Mutations in a helical minibinder directed at CheW

Target, chemotaxis protein CheW from Pigmentibacter: MEEVNHFLTFSLNNLIFAVPLNFVERVFRSVEITEQPLASKNIKGVINIHGKVIQVFDIRKLLNLPEKDLSIYDQFILGNGKKPICLWVDTVHDVIQRTKVQITESEIITSEKDILNGMMNFKQGVIFFIEPNCFFN

Starting design, a 71-residue minibinder: SKKGLKKLFIGLLRDLAFLMTRLAELEERLENGDEESENSEEKEEEMAGIRPLIPGIIEDLKEVFKMIKSQ

Structure prediction before any mutation:
Amino acid sequence: MEEVNHFLTFSLNNLIFAVPLNFVERVFRSVEITEQPLASKNIKGVINIHGKVIQVFDIRKLLNLPEKDLSIYDQFILGNGKKPICLWVDTVHDVIQRTKVQITESEIITSEKDILNGMMNFKQGVIFFIEPNCFFN
Amino acid sequence: SKKGLKKLFIGLLRDLAFLMTRLAELEERLENGDEESENSEEKEEEMAGIRPLIPGIIEDLKEVFKMIKSQ
Repeated sequence: MEEVNHFLTFSLNNLIFAVPLNFVERVFRSVEITEQPLASKNIKGVINIHGKVIQVFDIRKLLNLPEKDLSIYDQFILGNGKKPICLWVDTVHDVIQRTKVQITESEIITSEKDILNGMMNFKQGVIFFIEPNCFFN
Repeated sequence: SKKGLKKLFIGLLRDLAFLMTRLAELEERLENGDEESENSEEKEEEMAGIRPLIPGIIEDLKEVFKMIKSQ
């Protein structure tokens, strides 16, 4: 029996990425990030959500994508793996479905620390799939 | 090597991001009514140079992905 998986798509630098929908708790517009001088390499800083301090992960830095400044038009994805974490993205788009067969064909070979685990043709472009475990190293 | 292929993949990803961002910037400027400025022809020519590169980079990404998986 094929298992259907749902993914939330979003853009970074006009590329399209996806994370499993079951990782996602909430999407909201960016707020000011409190930068910390000794933050981990791929952490932009922290934000306060209902009294909780949540780390903001910078996927662009992890993937060596072109840098940009935080914009009021950017969006955050609050996700929950080992702990709550917030992803800084450009724009959140749609939820898409993949079957188990499509996931296997799209799988990228990763080292234990690589974050991309697949790519899939979509319309006139491609979607890059991210494994959320990489946010908690 | 597999490490070399992964570096190539990331580099191609960065190149694609750069070109897609530039293309989006040019398209936005033309939509905002700058079509009759003397810069309009330069923007159209730059976009015409960028658009054909996108499918090739995507195919290169797919090919490198397959090579990584075959190792």

The site on CheW is a hydrophobic surface that includes Leu15, Leu63, Leu65, Met119 and Phe128, bordered by polar residues such as Asn14, Asn64, Asp114 and Asn121. Binder helix 1 lies across target Leu15 and the segment from Leu63 to Pro66, while helix 2 meets the strand bearing target Met119 and the loop around Glu107. All structures and outcomes here are computed predictions, and none has been measured. Each variant is made from, and compared with, the best design so far.

1. Ile10→Arg, in binder helix 1, is predicted to strengthen binding greatly. The isoleucine only grazes target Leu63 and Asn64, and the arginine makes similarly light contact with these and with Leu62. Elsewhere, binder Phe18 comes to rest against target Pro66. A long, polar side chain may suit this rim position better than a branched hydrophobic one, although the contacts do not account for the size of the gain. Arg10 is carried forward.

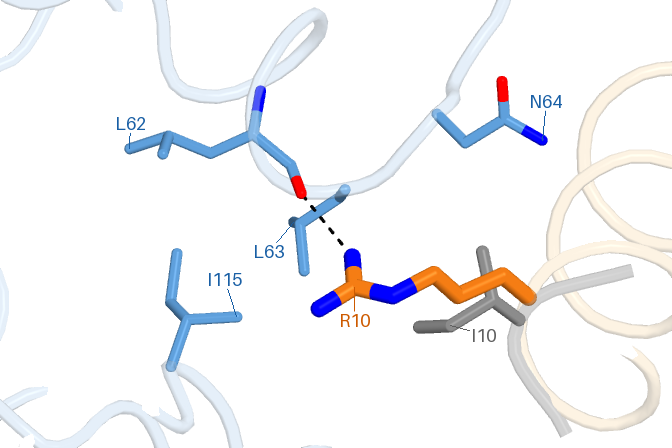
Binder Ile10→Arg, with the old side chain in gray, the new one in orange, and target Leu62, Leu63, Asn64 and Ile115 in blue. Throughout, dashed lines are the polar contacts of just the one model drawn; the description keeps to bonds found in a majority of the models.

2. With Phe9→Asp in helix 1, the variant is expected to be a far weaker binder. The phenylalanine sits against target Leu116, Met119 and Phe128, whereas the aspartate variant cannot be placed reliably on the target. The likely cause is that a short, charged group covers little of this nonpolar patch and is costly to remove from water. Phe9 stays.

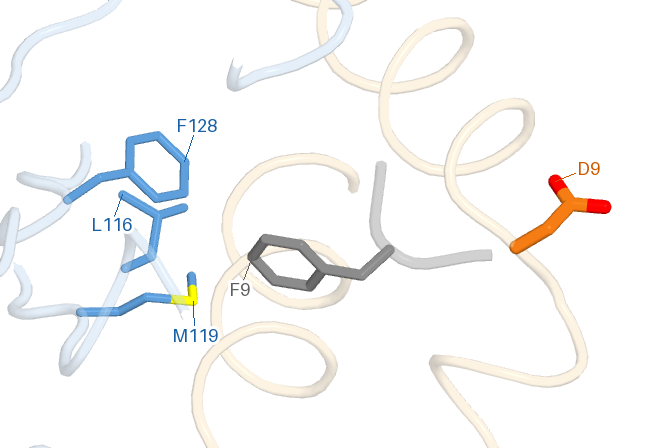
Binder Phe9→Asp, with the variant laid onto the earlier design's pose beside target Leu116, Met119 and Phe128.

3. Leu16→Trp, also in helix 1, is predicted to weaken binding sharply. The leucine contacts target Leu15, and with tryptophan no dependable binding arrangement emerges. Both side chains are hydrophobic, which suggests that the indole ring is too large or the wrong shape for the space. Leucine is retained.

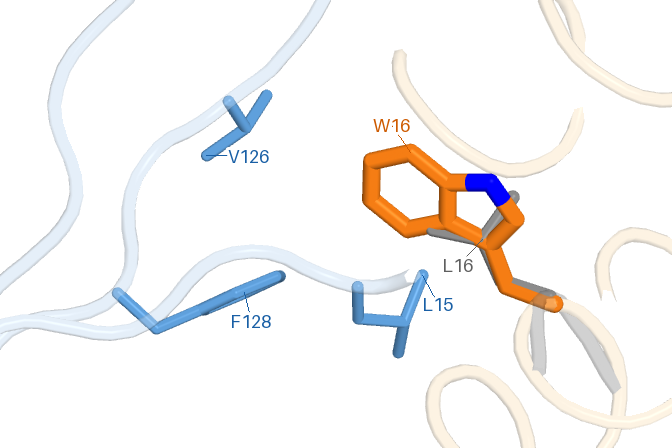
Binder Leu16→Trp with target Leu15, Val126 and Phe128.

4. Phe18→Arg in helix 1 leaves predicted binding about the same. The ring lies against target Pro66, which the arginine only brushes, and binder Phe65 loses its contact with target Glu107. Neither packing contact appears essential in this design. The mutation is not adopted.

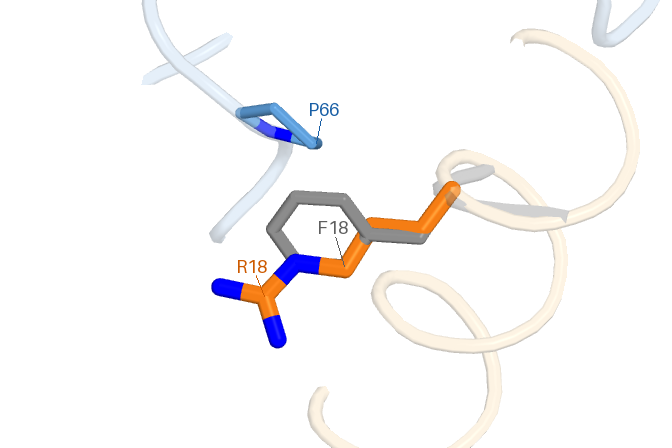
Binder Phe18→Arg beside target Pro66.

5. The helix 2 mutation Phe65→Gly is expected to give a much weaker binder. The phenylalanine spans target Glu107, Ile109, Gly118 and Met119, and without it the binder's placement becomes uncertain. Glycine has no side chain to cover that surface and also tends to loosen helices, so both effects may contribute. Phe65 is kept.

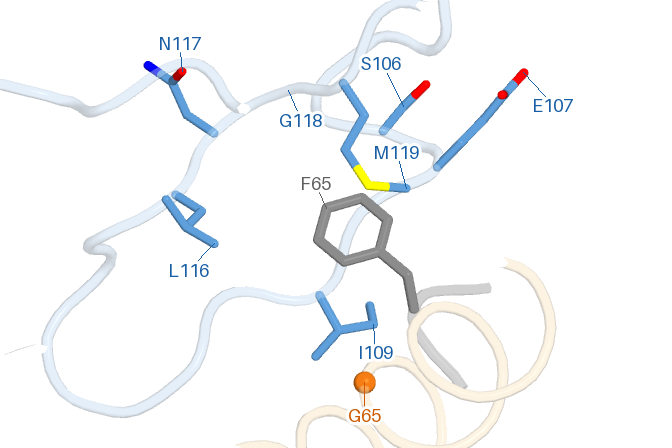
Binder Phe65→Gly with target Ser106, Glu107, Ile109, Leu116, Asn117, Gly118 and Met119.

6. Arg14→Tyr in helix 1 is predicted to weaken binding severely. The arginine hydrogen-bonds to the backbone of target Asn64 and Leu65 and lies along Pro66; the tyrosine variant has no well-defined position on the target. Arginine carries several hydrogen-bond donors on a flexible chain, an arrangement that a rigid ring with one hydroxyl probably cannot reproduce. The variant is set aside.

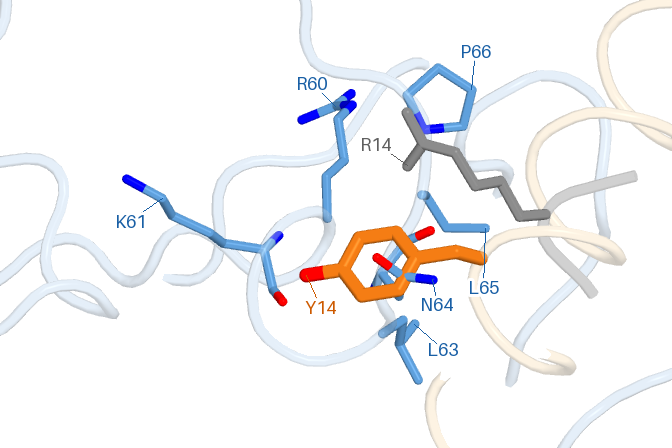
Binder Arg14→Tyr, superimposed on the earlier design's pose, with target Arg60, Lys61, Leu63, Asn64, Leu65 and Pro66.

7. At the same position, Arg14→Asn is expected to yield a weaker binder. Asparagine keeps the hydrogen bond to the backbone of target Asn64 but gives up the contacts with Leu65 and Pro66. Binder Phe18 and Phe65 also lose their packing against target Pro66 and Glu107, respectively. The shorter amide seems to do only part of the work of arginine, which remains in place.

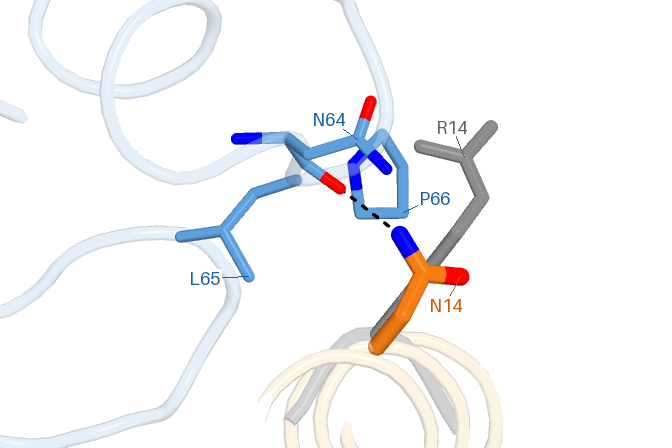
Binder Arg14→Asn with target Asn64, Leu65 and Pro66.

8. Leu8→Lys in helix 1 is predicted to strengthen binding. Neither residue makes a persistent contact with the target, so the interface offers no direct explanation. One possibility is that a charged, helix-compatible residue suits this part of the binder better than a hydrophobic one. Lys8 joins Arg10 in the best design so far.

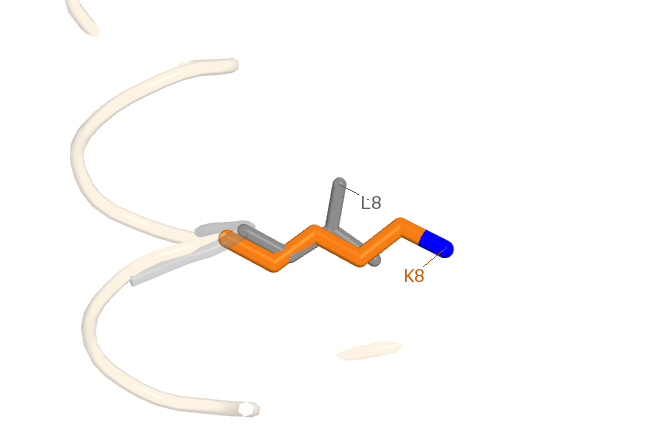
Binder Leu8→Lys, with no target residue near enough to be drawn.

9. The variant carrying Gly11→Pro in helix 1 is expected to be a far weaker binder. Glycine lightly touches target Asn64, while proline makes no lasting contact. Binder Phe9 loses target Met119 and Phe128, and binder Arg14 no longer packs against target Asn64. New contacts link binder Leu16 to target Phe128, and binder Leu61 and Lys62 to target Met119. Because proline lacks the backbone amide hydrogen that a helix uses, it plausibly distorts helix 1 and shifts the interface. Gly11 stays.

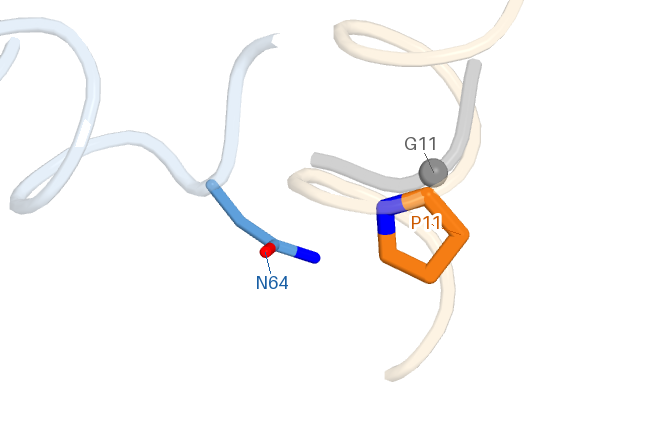
Binder Gly11→Pro beside target Asn64.

10. Lys62→Phe in helix 2 is expected to produce a stronger binder. The lysine's hydrogen bond to target Asn121 gives way to packing against target Met119, Met120, Asn121 and Val126. Binder Arg10 also gains a hydrogen bond to the backbone of target Leu62. Covering this largely nonpolar strand surface with a ring is probably worth more than the polar contact it replaces. Phe62 is carried forward.

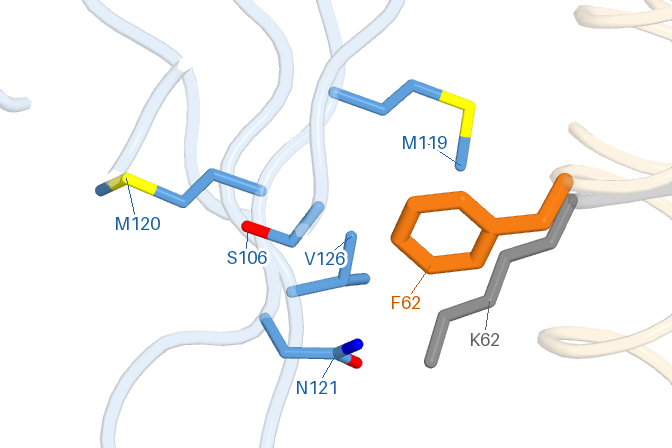
Binder Lys62→Phe with target Ser106, Met119, Met120, Asn121 and Val126.

11. Predicted binding is essentially unchanged by Phe62→Trp. Tryptophan keeps the contacts with target Met119, Met120 and Asn121, exchanges Val126 for Glu107, and adds a hydrogen bond to Asn121. The position appears to accept either aromatic residue, with no net benefit from the larger one. Phenylalanine is retained.

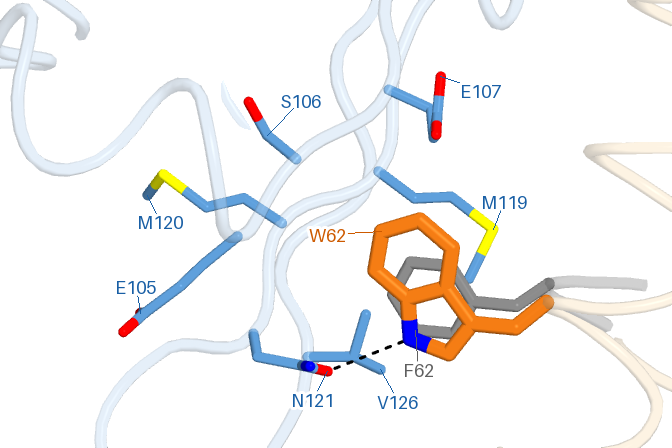
Binder Phe62→Trp with target Glu105, Ser106, Glu107, Met119, Met120, Asn121 and Val126.

12. Lys69→Ile, near the end of helix 2, is expected to leave binding much as it is. The lysine skims target Ile108 and Ile109, whereas the isoleucine rests on Thr110. Binder Lys2 gains a salt bridge to target Glu112, and binder Phe62 reaches target Ser106. These additions may be too peripheral to matter, and the mutation is not kept.

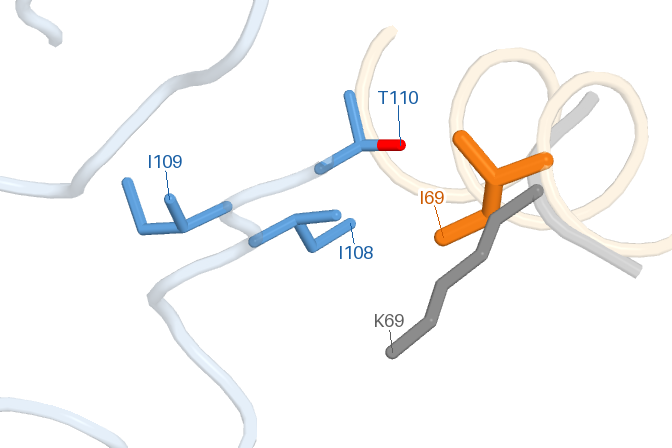
Binder Lys69→Ile with target Ile108, Ile109 and Thr110.

13. Phe62→Ile is predicted to weaken binding. Of the ring's contacts with target Met119, Met120, Asn121 and Val126, only a faint one with Met119 survives, and binder Arg10 loses its hydrogen bond to target Leu62. Hydrophobicity alone thus seems insufficient here, as isoleucine lacks the reach and flat face shared by phenylalanine and tryptophan. Phe62 stays.

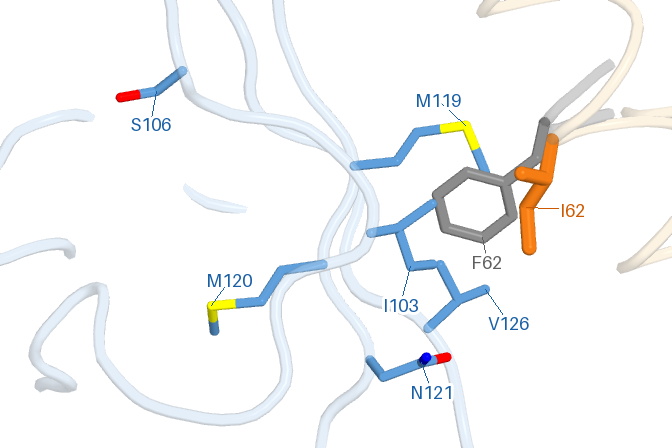
Binder Phe62→Ile with target Ile103, Ser106, Met119, Met120, Asn121 and Val126.

14. With Leu13→Ala in helix 1, the design is expected to be a much weaker binder. The leucine nestles among target Leu15, Leu63, Leu65 and Phe128, while alanine just reaches Leu15 and Leu65. Binder Arg10 loses its bond to target Leu62, and binder Met20 its contact with target Leu15. The truncation probably leaves the hydrophobic centre of the interface underfilled, and it is not adopted.

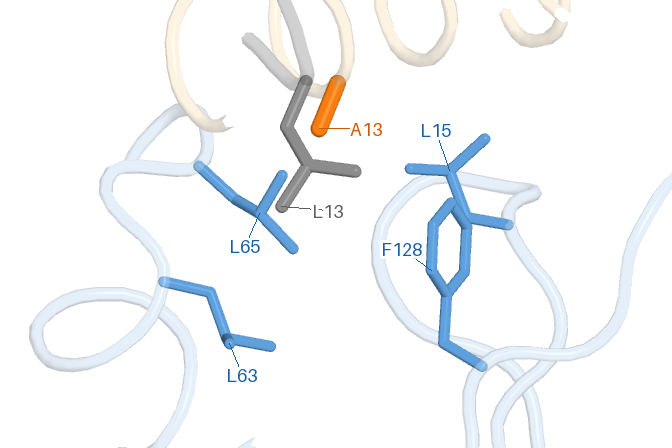
Binder Leu13→Ala with target Leu15, Leu63, Leu65 and Phe128.

15. Phe9→Tyr in helix 1, together with Phe65→Asn and Lys69→Phe in helix 2, is predicted to weaken binding greatly. Beforehand, binder Phe9 contacts target Leu116, Met119 and Phe128, binder Phe65 covers target Asn117, Gly118 and Met119, and binder Lys69 grazes target Ile108 and Ile109. Afterwards, no reliable complex is obtained. Added polarity at positions 9 and 65 is a plausible cause, but the three effects cannot be separated. None of the mutations is kept.

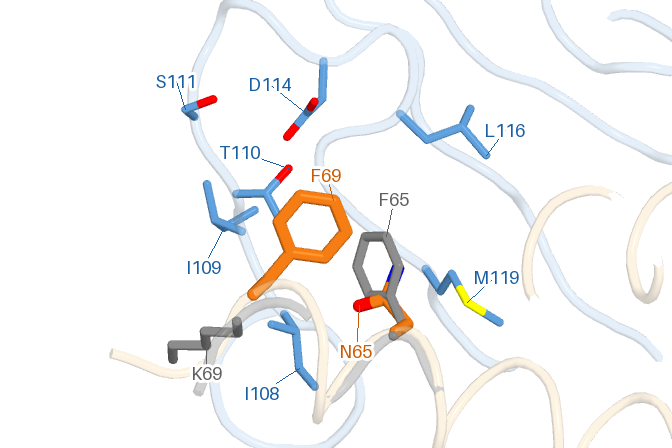
Binder Phe65→Asn and Lys69→Phe, overlaid on the earlier design's pose, with target Ile108, Ile109, Thr110, Ser111, Asp114, Leu116 and Met119.

16. Leu16→Thr in helix 1 is expected to make the design a weaker binder. Both residues contact target Leu15, although binder Arg10 loses its bond to target Leu62. Threonine is smaller, more polar and less favorable in a helix, so it may support the same contact less well. Taken with variant 3, this suggests a preference for a medium-sized nonpolar residue. Leu16 remains.

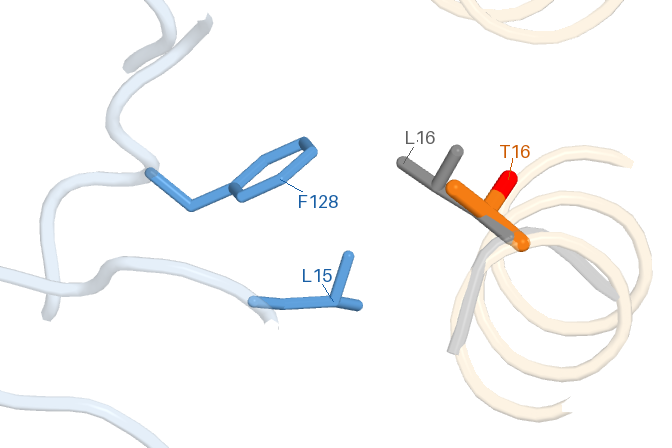
Binder Leu16→Thr with target Leu15 and Phe128.

17. Asp15→Arg and Phe18→Ile in helix 1, combined with Lys43→Ile in helix 2, are predicted to strengthen binding. Binder Phe18 has no persistent target contact by this stage, whereas Ile18 sits against target Pro66. Binder positions 15 and 43 make no lasting contact before or after. The bond from binder Arg10 to target Leu62 is lost, so it appears dispensable. The new packing may help, as may changes within the binder, but no single mutation can be credited. All three are carried forward.

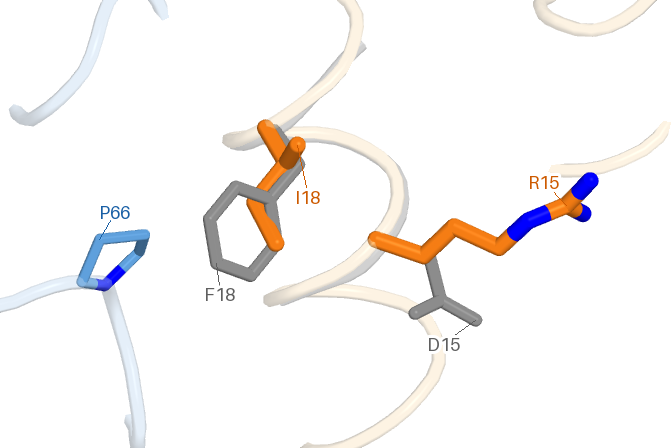
Binder Phe18→Ile and Asp15→Arg with target Pro66.

18. Ala17→Ile in helix 1, Glu36→Ser in the binder's loop and Leu61→Gln in helix 2 are together expected to give a far weaker binder. Ile17 adds target Asn13, Leu65 and Pro66 to the alanine's contact with Leu15, Gln61 adds target Met119 to Phe128, and position 36 has no regular target contact either way. Binder Leu16 and Phe65 gain target Phe128 and Ile108, respectively. However, binder Leu13 loses target Leu63, and binder Arg14 loses its hydrogen bond to target Leu65 and its packing with Pro66. The isoleucine may crowd its neighbours, or the glutamine may be too polar for its surroundings; the variant does not distinguish these, and it is discarded.

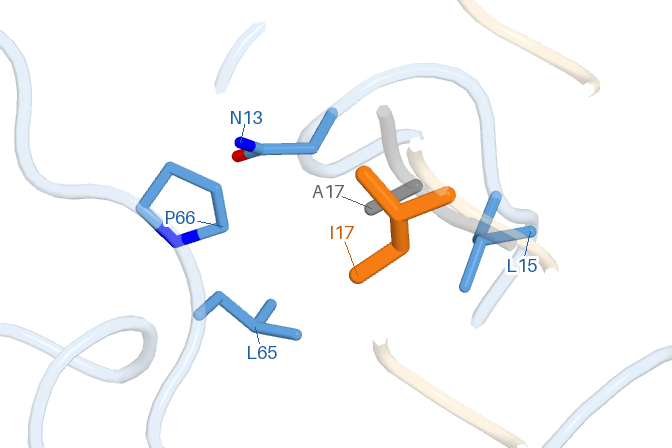
Binder Ala17→Ile with target Asn13, Leu15, Leu65 and Pro66.

The best design overall is variant 17, which carries Leu8→Lys, Ile10→Arg, Asp15→Arg, Phe18→Ile, Lys43→Ile and Lys62→Phe. It is expected to be a far stronger binder than the starting design, and its interface is modelled with confidence.

Final design: SKKGLKKKFRGLLRRLAILMTRLAELEERLENGDEESENSEEIEEEMAGIRPLIPGIIEDLFEVFKMIKSQ

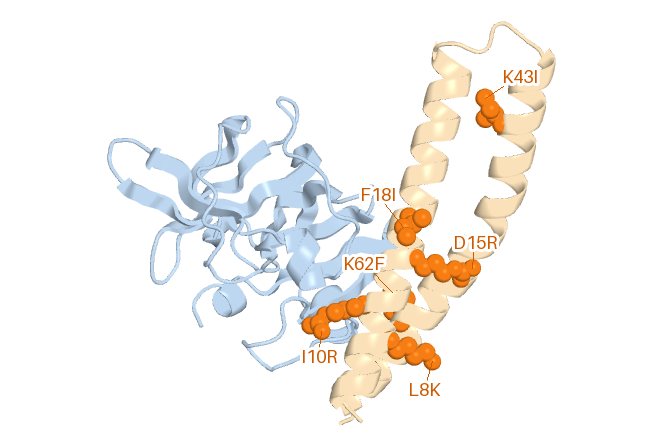
The final complex, with the target in pale blue, the binder in pale orange, and side chains that differ from the start as orange spheres.

Against this face of CheW, the predictions favor a binder with a closely fitted hydrophobic core. On helix 1, Phe9 covers target Leu116, Met119 and Phe128, Leu13 fills the space among the target's leucines, and a medium-sized nonpolar residue at position 16 meets target Leu15. On helix 2, Phe65 and an aromatic residue at position 62 cover the strand around target Met119. Phenylalanine and tryptophan serve about equally at 62, where isoleucine and lysine fare worse than phenylalanine.

At the rim, the predictions favor arginine at binder position 14, where it reaches the backbone of target Asn64 and Leu65, and arginine over isoleucine at position 10. Lysine is preferred to leucine at position 8 despite having no regular target contact, and positions 18 and 69 tolerate some change. The salt bridge from binder Lys6 to target Asp114 and the hydrogen bonds from binder Thr21 to target Asn13 and Asn14 appear in both the starting and final designs, but their value is untested. The changes to avoid are small or polar replacements in the core, tryptophan at position 16, proline within helix 1, and combinations that add contacts while disturbing those of binder Leu13 and Arg14.